Designing a minibinder for a bacterial tetratricopeptide repeat-containing protein

Target sequence: MKEEEYISEIKKRWPKHHESVEPTRETMDITLEALDKYPKSEKLWIIRGDLLQLVDYDDGLEINESEKCYRKAIAINPRSTEAYNELAHFLDVVMANPRKAKQYFEKVRLLKNA

Starting binder: LNIRPGIEKLLDIRLKAAREGKPVDQEALDAAAIGVAKYVYDAIKDSGLNLYQVAIDEVKRMIEESEGLEKEILKKIVFDVKLGFFLYRKIR

The predicted pose of the binder on its target:
């Protein structure tokens, strides 16, 4: 399956916000399968990071995995405005750490002005 | 930190829709969910705590205390709270 086809399939499974349930285990497994085939896909790492914030795993580890996904995307593309933006918002709101988020918001601003 | 008023607002919105046999008021639901996220963020933003889990744990306690239709709606509110934080981080 092509990278674009994985992205399309995952987006079809994105839960509707008021009538949907959490991302299913099948959906999360598809993101892992996609990343096994395309480990250097910035976009797939960002998508998995976003989904991990909505998934219902009992142990709370899913939140930490979201940050790792965004950091993987940055490692792949150190100029990814999208990856820095998602990491910044995650740190600011989900982790309640606006001081740590500030450097990544500044990076986004610099990249947009370059 | 008292998250229950915000969760009760979400509950009231969903209960109204269920009682009237109508679709949920999406704009009201999203605004209330963002409101919960903002309330929690403003209260403990420099804590390093998982705000998400703090809010979700309270909904789960309310689920355990509830029965019938209210319990089923509160289960859906777990997702609403998650979505509220997800949406709030985009506009913060």
């Amino acid at each position: 399956m092509k990278e674009e086809e994985y992205i399309s399939e995952i987006k079809k499974r994105w839960p509707k916000h008021h009538e949907s349930v959490e991302p299913t285990r099948e959906t999360m497994d598809i993101t892992l399968e996609a990343l096994d085939k395309y480990p250097k896909s910035e976009k797939l790492w960002i998508i998995r990071g976003d989904l991990l914030q909505l998934v219902d795993y009992d142990d709370g580890l899913e939140i930490n995995e979201s940050e790792k996904c965004y950091r993987k995307a940055i490692a792949i593309n150190p100029r990814s405005t999208e990856a820095y933006n998602e990491l910044a918002h995650f740190l600011d709101v989900v982790m309640a750490n606006p001081r740590k988020a500030k450097q990544y918001f500044e990076k986004v601003r610099l990249l947009k002005n370059a | 930190l008292n998250i229950r008023p915000g969760i009760e607002k979400l509950l009231d919105i969903r209960l109204k829709a269920a009682r009237e046999g109508k679709p949920v008021d999406q704009e009201a639901l999203d605004a209330a969910a963002i409101g919960v996220a903002k309330y929690v963020y403003d209260a403990i933003k420099d804590s390093g705590l998982n705000l998400y889990q703090v809010a979700i744990d309270e909904v789960k306690r309310m689920i355990e205390e509830s029965e019938g239709l209210e319990k089923e709606i509160l289960k859906k509110i777990v997702f609403d709270v998650k979505l509220g934080f997800f949406l709030y981080r985009k506009i913060r």

Every structure and every effect on binding described here comes from computational prediction, not from measurement.

1. With the starting binder as the parent, what does Tyr41Asn/Lys82Thr do? Predicted binding is much weaker. In the parent, Tyr41 on helix 2 hydrogen-bonds to target Asp92, while Lys82 on helix 4 forms a salt bridge with target Glu22. The shorter replacements probably cannot reach these partners, though the candidate cannot be placed reliably on the target.

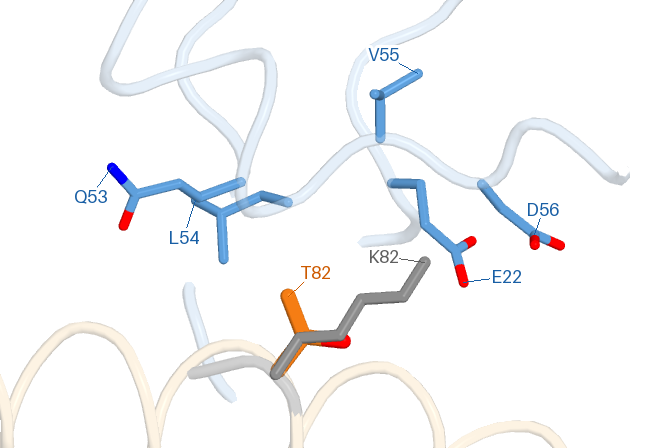
Lys82Thr overlaid on the parent's pose, with the old side chain gray, the new one orange and target residues, including Glu22 and Leu54, blue. Each close-up shows one of several predicted models, with close polar atoms joined by dashes; the text follows the consensus of the predictions, so the two can differ.

2. How does Lys45Ala/Phe86Ile fare? It is expected to reduce affinity. The binder's loop residue Lys45 only grazes the target, whereas Phe86 on helix 4 rests against target Asp50, Gln53 and Leu54. Losing the ring is the likelier cause, but the new pose is uncertain.

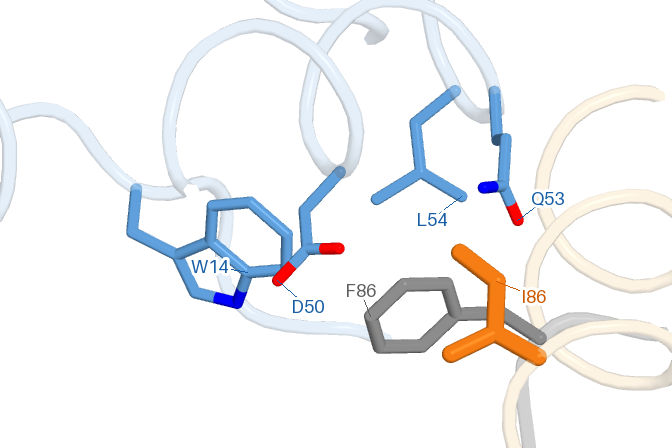
Phe86Ile overlaid on the parent's pose, near target Asp50, Gln53 and Leu54.

3. What follows from Asp46Val/Leu51Tyr? Predicted binding is about the same. The binder shifts, and position 51 on helix 3 loses its backbone hydrogen bond to target Val94. Neither new residue holds a steady contact, but fresh packing elsewhere against target Val93 and Ala96 may compensate.

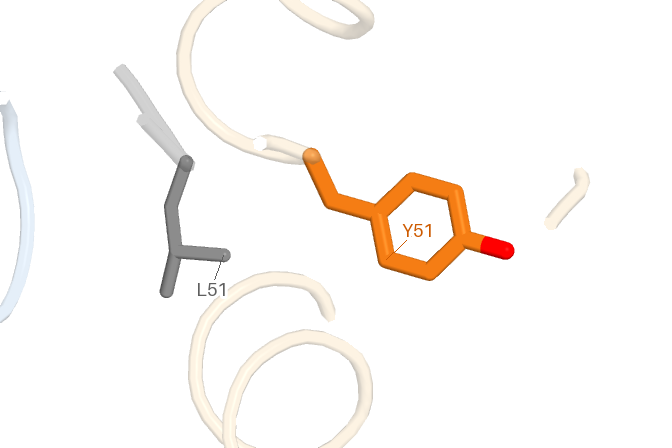
Leu51Tyr, with the parent overlaid on the new pose and no target residue close enough to draw.

4. What about Tyr88Asn/Lys90Phe, both on helix 4? Predicted binding is weaker. The parent's Tyr88 leans on target Val93, and its Lys90 pairs with target Glu86. Removing that ring and that charge plausibly costs both interactions, although no dependable pose confirms it.

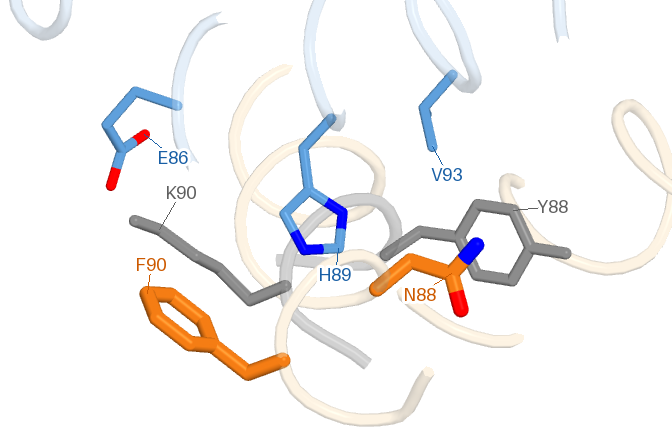
Tyr88Asn/Lys90Phe beside target Glu86, His89 and Val93.

5. Does Ser47Asn/Arg89Phe make a difference? Expected affinity hardly changes. On helix 4, Phe89 retains arginine's packing against target His89 and Val93 but gives up its hydrogen bonds and its salt bridges to target Asp50 and Glu86. The pose shifts, and binder Asn47 finds no steady partner. Those salt bridges apparently bring little net benefit.

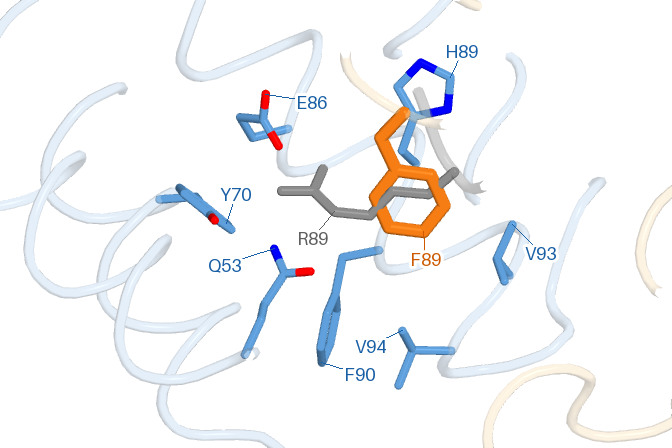
Arg89Phe among target Gln53, Glu86, His89 and Val93.

6. How does Leu83Val/Arg89Gln compare with the parent? Predicted binding is stronger, and this candidate becomes the parent. On helix 4, Val83 still touches target His17. Gln89 drops the salt bridges but keeps hydrogen bonds to target Gln53 and His89 and packing against target Val93. A neutral amide may suit this partly nonpolar patch, though neither mutation is tested alone.

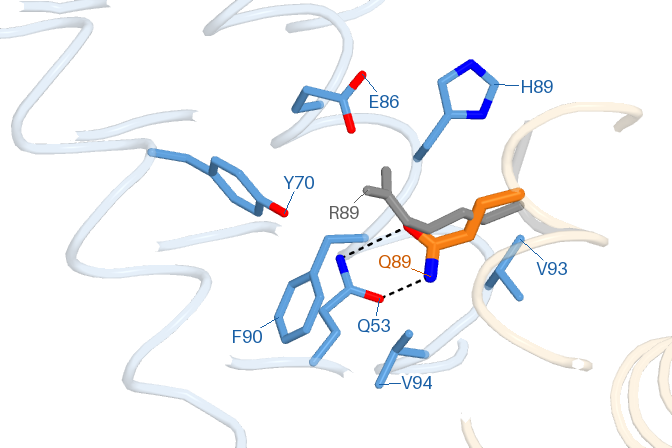
Arg89Gln among target Gln53, Glu86, His89 and Val93.

7. What is the effect of Leu49Ile/Tyr52Gln? It is expected to enhance affinity greatly, and both mutations are carried forward. Binder loop position 49 remains at the fringe of the interface. On helix 3, Gln52 keeps tyrosine's hydrogen bond to the target Gln53 backbone but sheds its packing against target Gln53, Ile63 and Val94. The slimmer side chain may let the binder settle better, since its Leu29 and Asp80 now reach target His17.

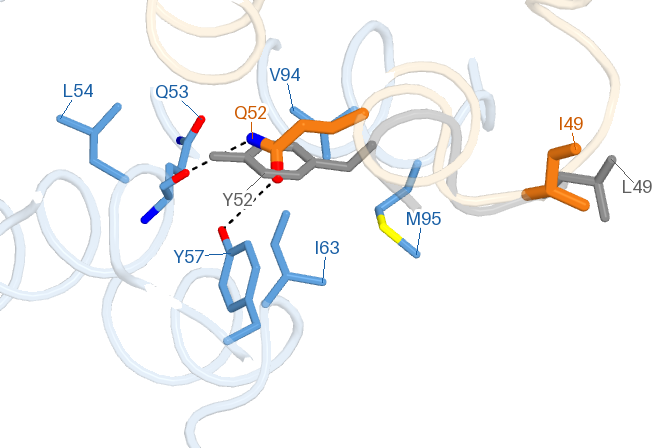
Leu49Ile/Tyr52Gln near target Gln53, Ile63, Val94 and Met95.

8. What happens with Gln26Asn/Ile44Leu, both on helix 2? Predicted binding is stronger, making this the new parent. Asn26 loses glutamine's hydrogen bonds to target His18 but stays against it, and position 44 still only brushes target Ala96. The gain may be indirect, as binder Leu29 and Asp30 now engage target His18 and binder Arg14 hydrogen-bonds to target Ser20.

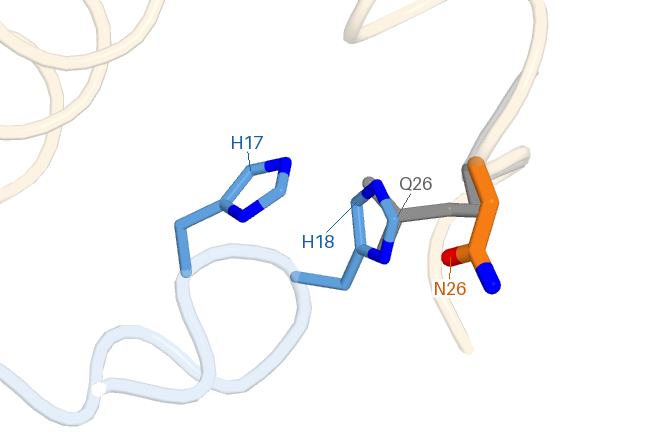
Gln26Asn beside target His17 and His18.

9. How does Asp30Leu/Asn50Glu turn out? The pair is expected to reduce affinity. Asp30 on helix 2 hydrogen-bonds to target His17 and His18, which a leucine side chain cannot do. In the binder's loop, Glu50 gains contact with target Ile63, apparently without making up the loss.

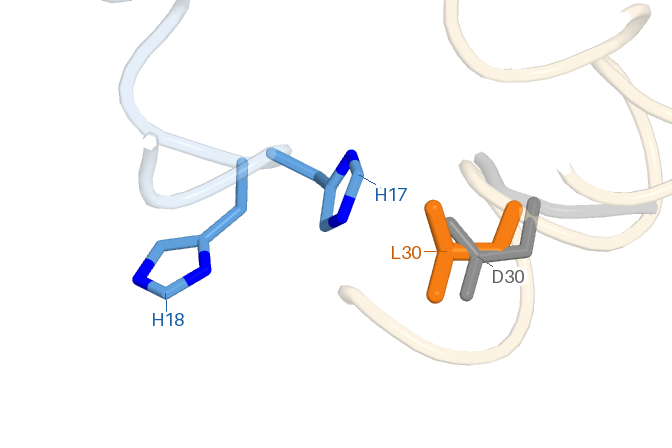
Asp30Leu beside target His17 and His18.

10. What does Lys82Gln/Gln89Met do? Predicted binding is much weaker. Binder position 82 keeps its contacts with target Leu54 and Val55 but loses its salt bridge, which in this parent is to target Asp56. Met89 adds packing against target Phe90 but forfeits the hydrogen bond to target Gln53. Either polar loss could be responsible.

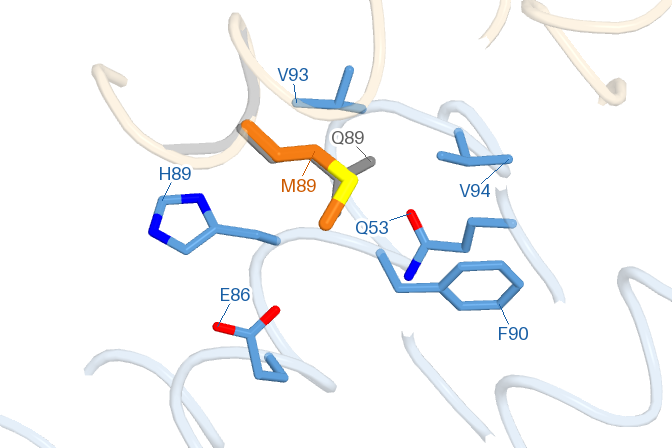
Gln89Met among target Gln53, His89, Phe90 and Val93.

11. Where does Asn26Glu/Ile49Leu leave the binder? Expected affinity is essentially unchanged. Glu26 lies against target His18 as asparagine does, and Leu49 remains peripheral. Restoring leucine at no apparent cost suggests that Tyr52Gln drives the gain in candidate 7, although the accompanying mutation leaves some doubt.

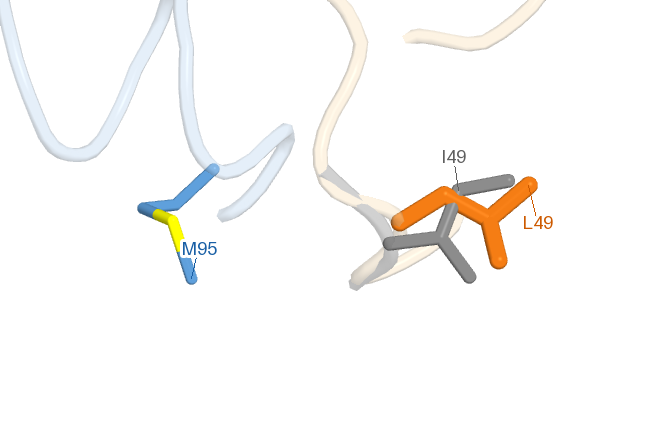
Ile49Leu near target Met95.

12. What comes of Asn26Tyr/Leu51Trp? It is expected to reduce affinity sharply. Tyr26 still touches target His18, but binder Val24 and Leu29 no longer do. Trp51 keeps the backbone hydrogen bond to target Val94 while losing leucine's contact with target Ala96. Either bulky ring might disturb the fit around it.

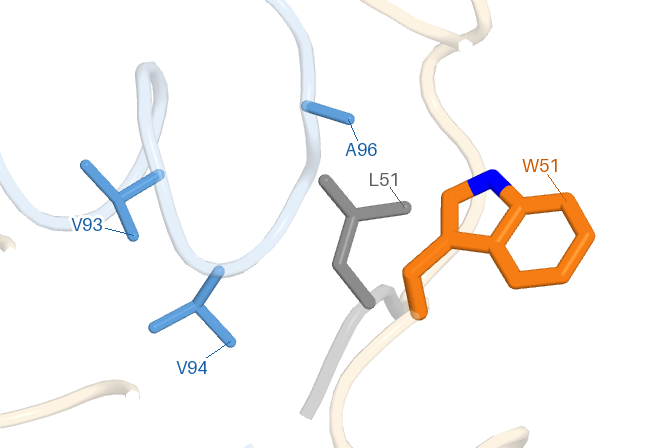
Leu51Trp near target Val93, Val94 and Ala96.

13. How about Asp30Asn/Asp46Ser? Predicted binding stays about level. Asn30 retains a hydrogen bond to target His17, though not to His18. In the binder's loop, Ser46 loses the salt bridge to target Arg99 but preserves the backbone hydrogen bond to target Ala96. Neither negative charge seems essential.

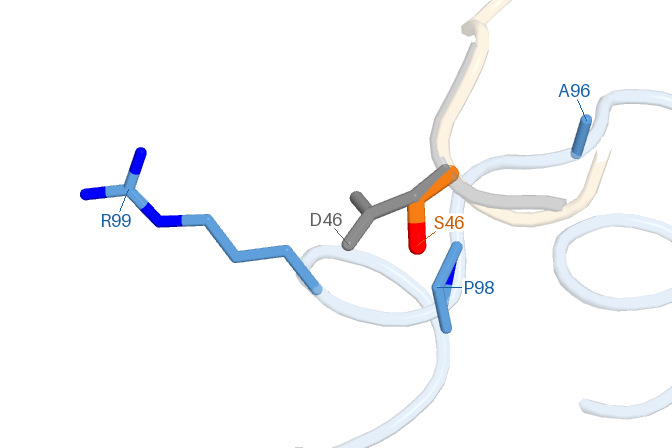
Asp46Ser beside target Ala96, Pro98 and Arg99.

14. Does Tyr41Ile/Asn50Leu make a difference? Predicted binding is far weaker. Ile41 still meets target Val93 but loses tyrosine's hydrogen bond and packing with target Asp92, while Leu50 settles against target Ile63 and Val94. Candidate 1 also replaces Tyr41 and fares badly, which points to the tyrosine without isolating it.

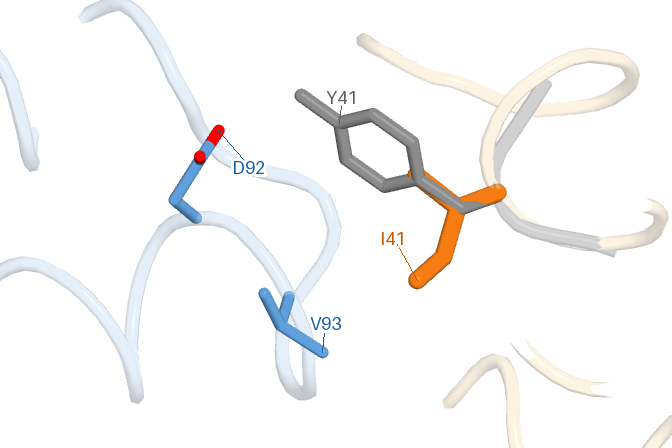
Tyr41Ile beside target Asp92 and Val93.

15. What results from Leu51Tyr/Arg92Phe? A large reduction in affinity is expected. At the binder's C-terminus, Phe92 trades a salt bridge with target Asp92 for contact with target His89. Tyr51 loses the backbone hydrogen bond to target Val94, and binder Asp46 and Ser47 lose theirs to target Ala96. Because candidate 3 tolerates Leu51Tyr, albeit on another parent, suspicion falls more on Arg92Phe.

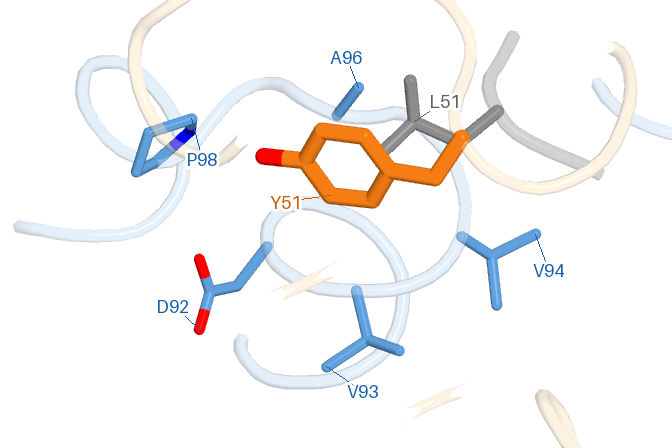
Leu51Tyr near target Val93, Val94 and Ala96.

16. How does Pro5Ala/Ile49Pro fare? Predicted binding is weaker. Position 5 on helix 1 has no lasting target contact before or after, and loop position 49 stays marginal. Proline restricts the backbone, however, and may reshape the loop: binder Asp46 lets go of target Ala96, Pro98 and Arg99, even as binder Asn50 gains a backbone hydrogen bond to target Val94.

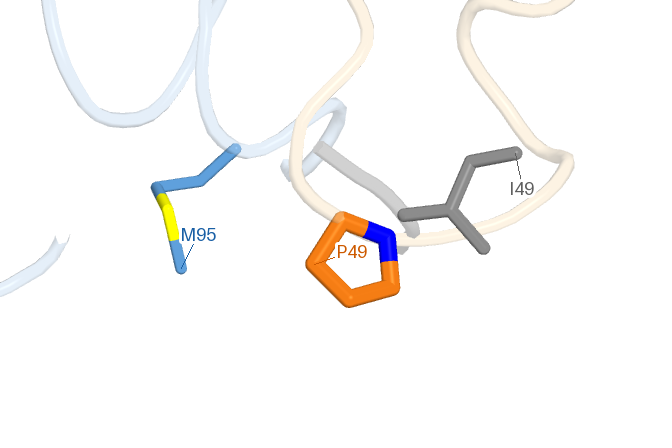
Ile49Pro near target Met95.

17. What happens with Leu51Arg/Phe79Thr? These mutations are expected to reduce affinity greatly. Arg51 keeps leucine's contacts and adds hydrogen bonds to the target backbone. On helix 4, Phe79 spans target Pro15, His17, Val21, Glu22 and Pro23, whereas the small Thr79 reaches only target Ser20 and Glu22. Losing that broad aromatic contact is the likelier explanation.

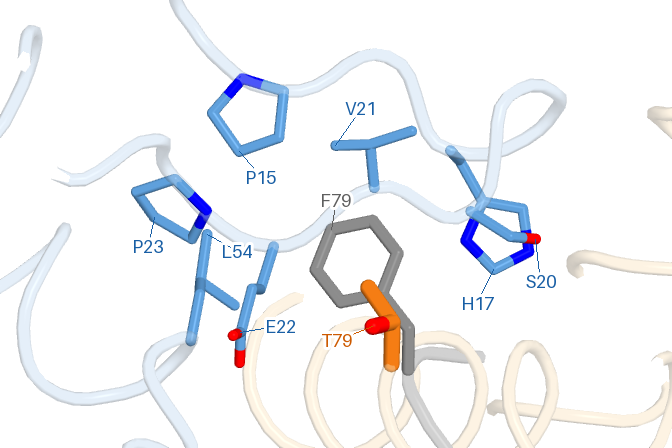
Phe79Thr near target Pro15, His17 and Ser20 through Pro23.

18. What does Asn26His/Gly48Ile bring? Predicted binding is much the same. His26 adds a hydrogen bond to target His18. In the binder's loop, Ile48 keeps glycine's backbone hydrogen bond to target Ala96 and also touches target Asn97. The contacts do not explain why these additions yield no gain.

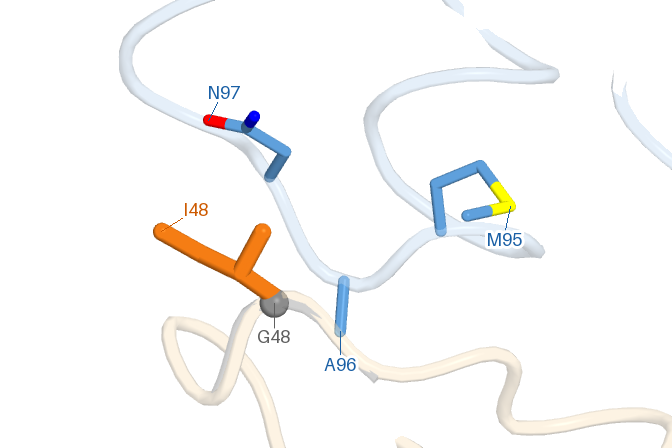
Gly48Ile beside target Met95, Ala96 and Asn97.

19. How does Gln89Phe/Lys90Arg compare with the parent? Predicted binding is much weaker. Arg90 keeps the salt bridge to target Glu86 and adds another to target Asp50, but Phe89 loses the hydrogen bonds to target Gln53 and His89. Together with candidates 5, 6 and 10, this suggests that glutamine suits binder position 89 better than phenylalanine, arginine or methionine.

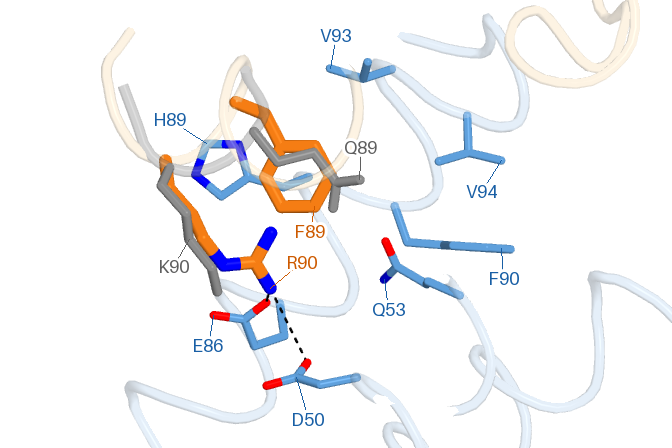
Gln89Phe/Lys90Arg among target Asp50, Gln53, Glu86 and His89.

The best design overall is candidate 8, which carries Gln26Asn/Ile44Leu/Leu49Ile/Tyr52Gln/Leu83Val/Arg89Gln and is predicted to bind much more strongly than the starting binder.

Its sequence: LNIRPGIEKLLDIRLKAAREGKPVDNEALDAAAIGVAKYVYDALKDSGINLQQVAIDEVKRMIEESEGLEKEILKKIVFDVKVGFFLYQKIR

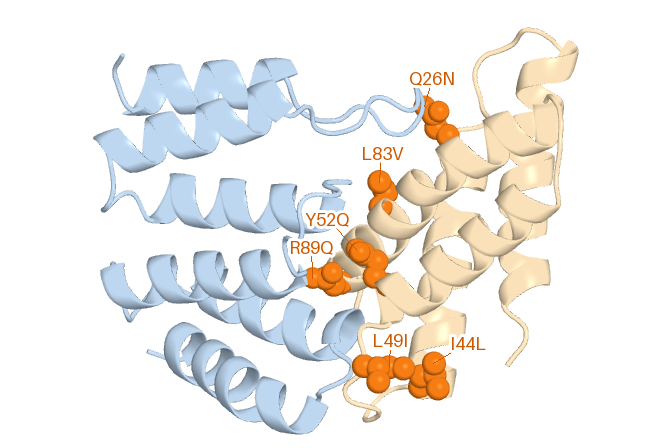
The final complex, with the target pale blue, the binder pale orange and side chains that differ from the start as orange spheres.

The predictions favor a binder anchored through helix 4, though paired mutations make each assignment an inference. Aromatic Phe79 covers the target loop around Pro15 and Val21, and Phe86 lies against target Gln53 and Leu54. Positively charged Lys82, Lys90 and the terminal Arg92 meet target Asp56, Glu86 and Asp92, respectively. Glutamine is favored at binder positions 52 and 89, both hydrogen-bonding to target Gln53.

On helix 2, the predictions favor tyrosine at 41 for target Asp92 and a small hydrogen-bonding side chain at 30 for target His17. The binder's stretch from 46 to 51 holds target Val94 and Ala96 mainly through its backbone, and proline at 49 appears best avoided. Also disfavored are shrinking the aromatic anchors and putting nonpolar side chains in place of the binder's Asp30, Gln89, Lys90 or Arg92.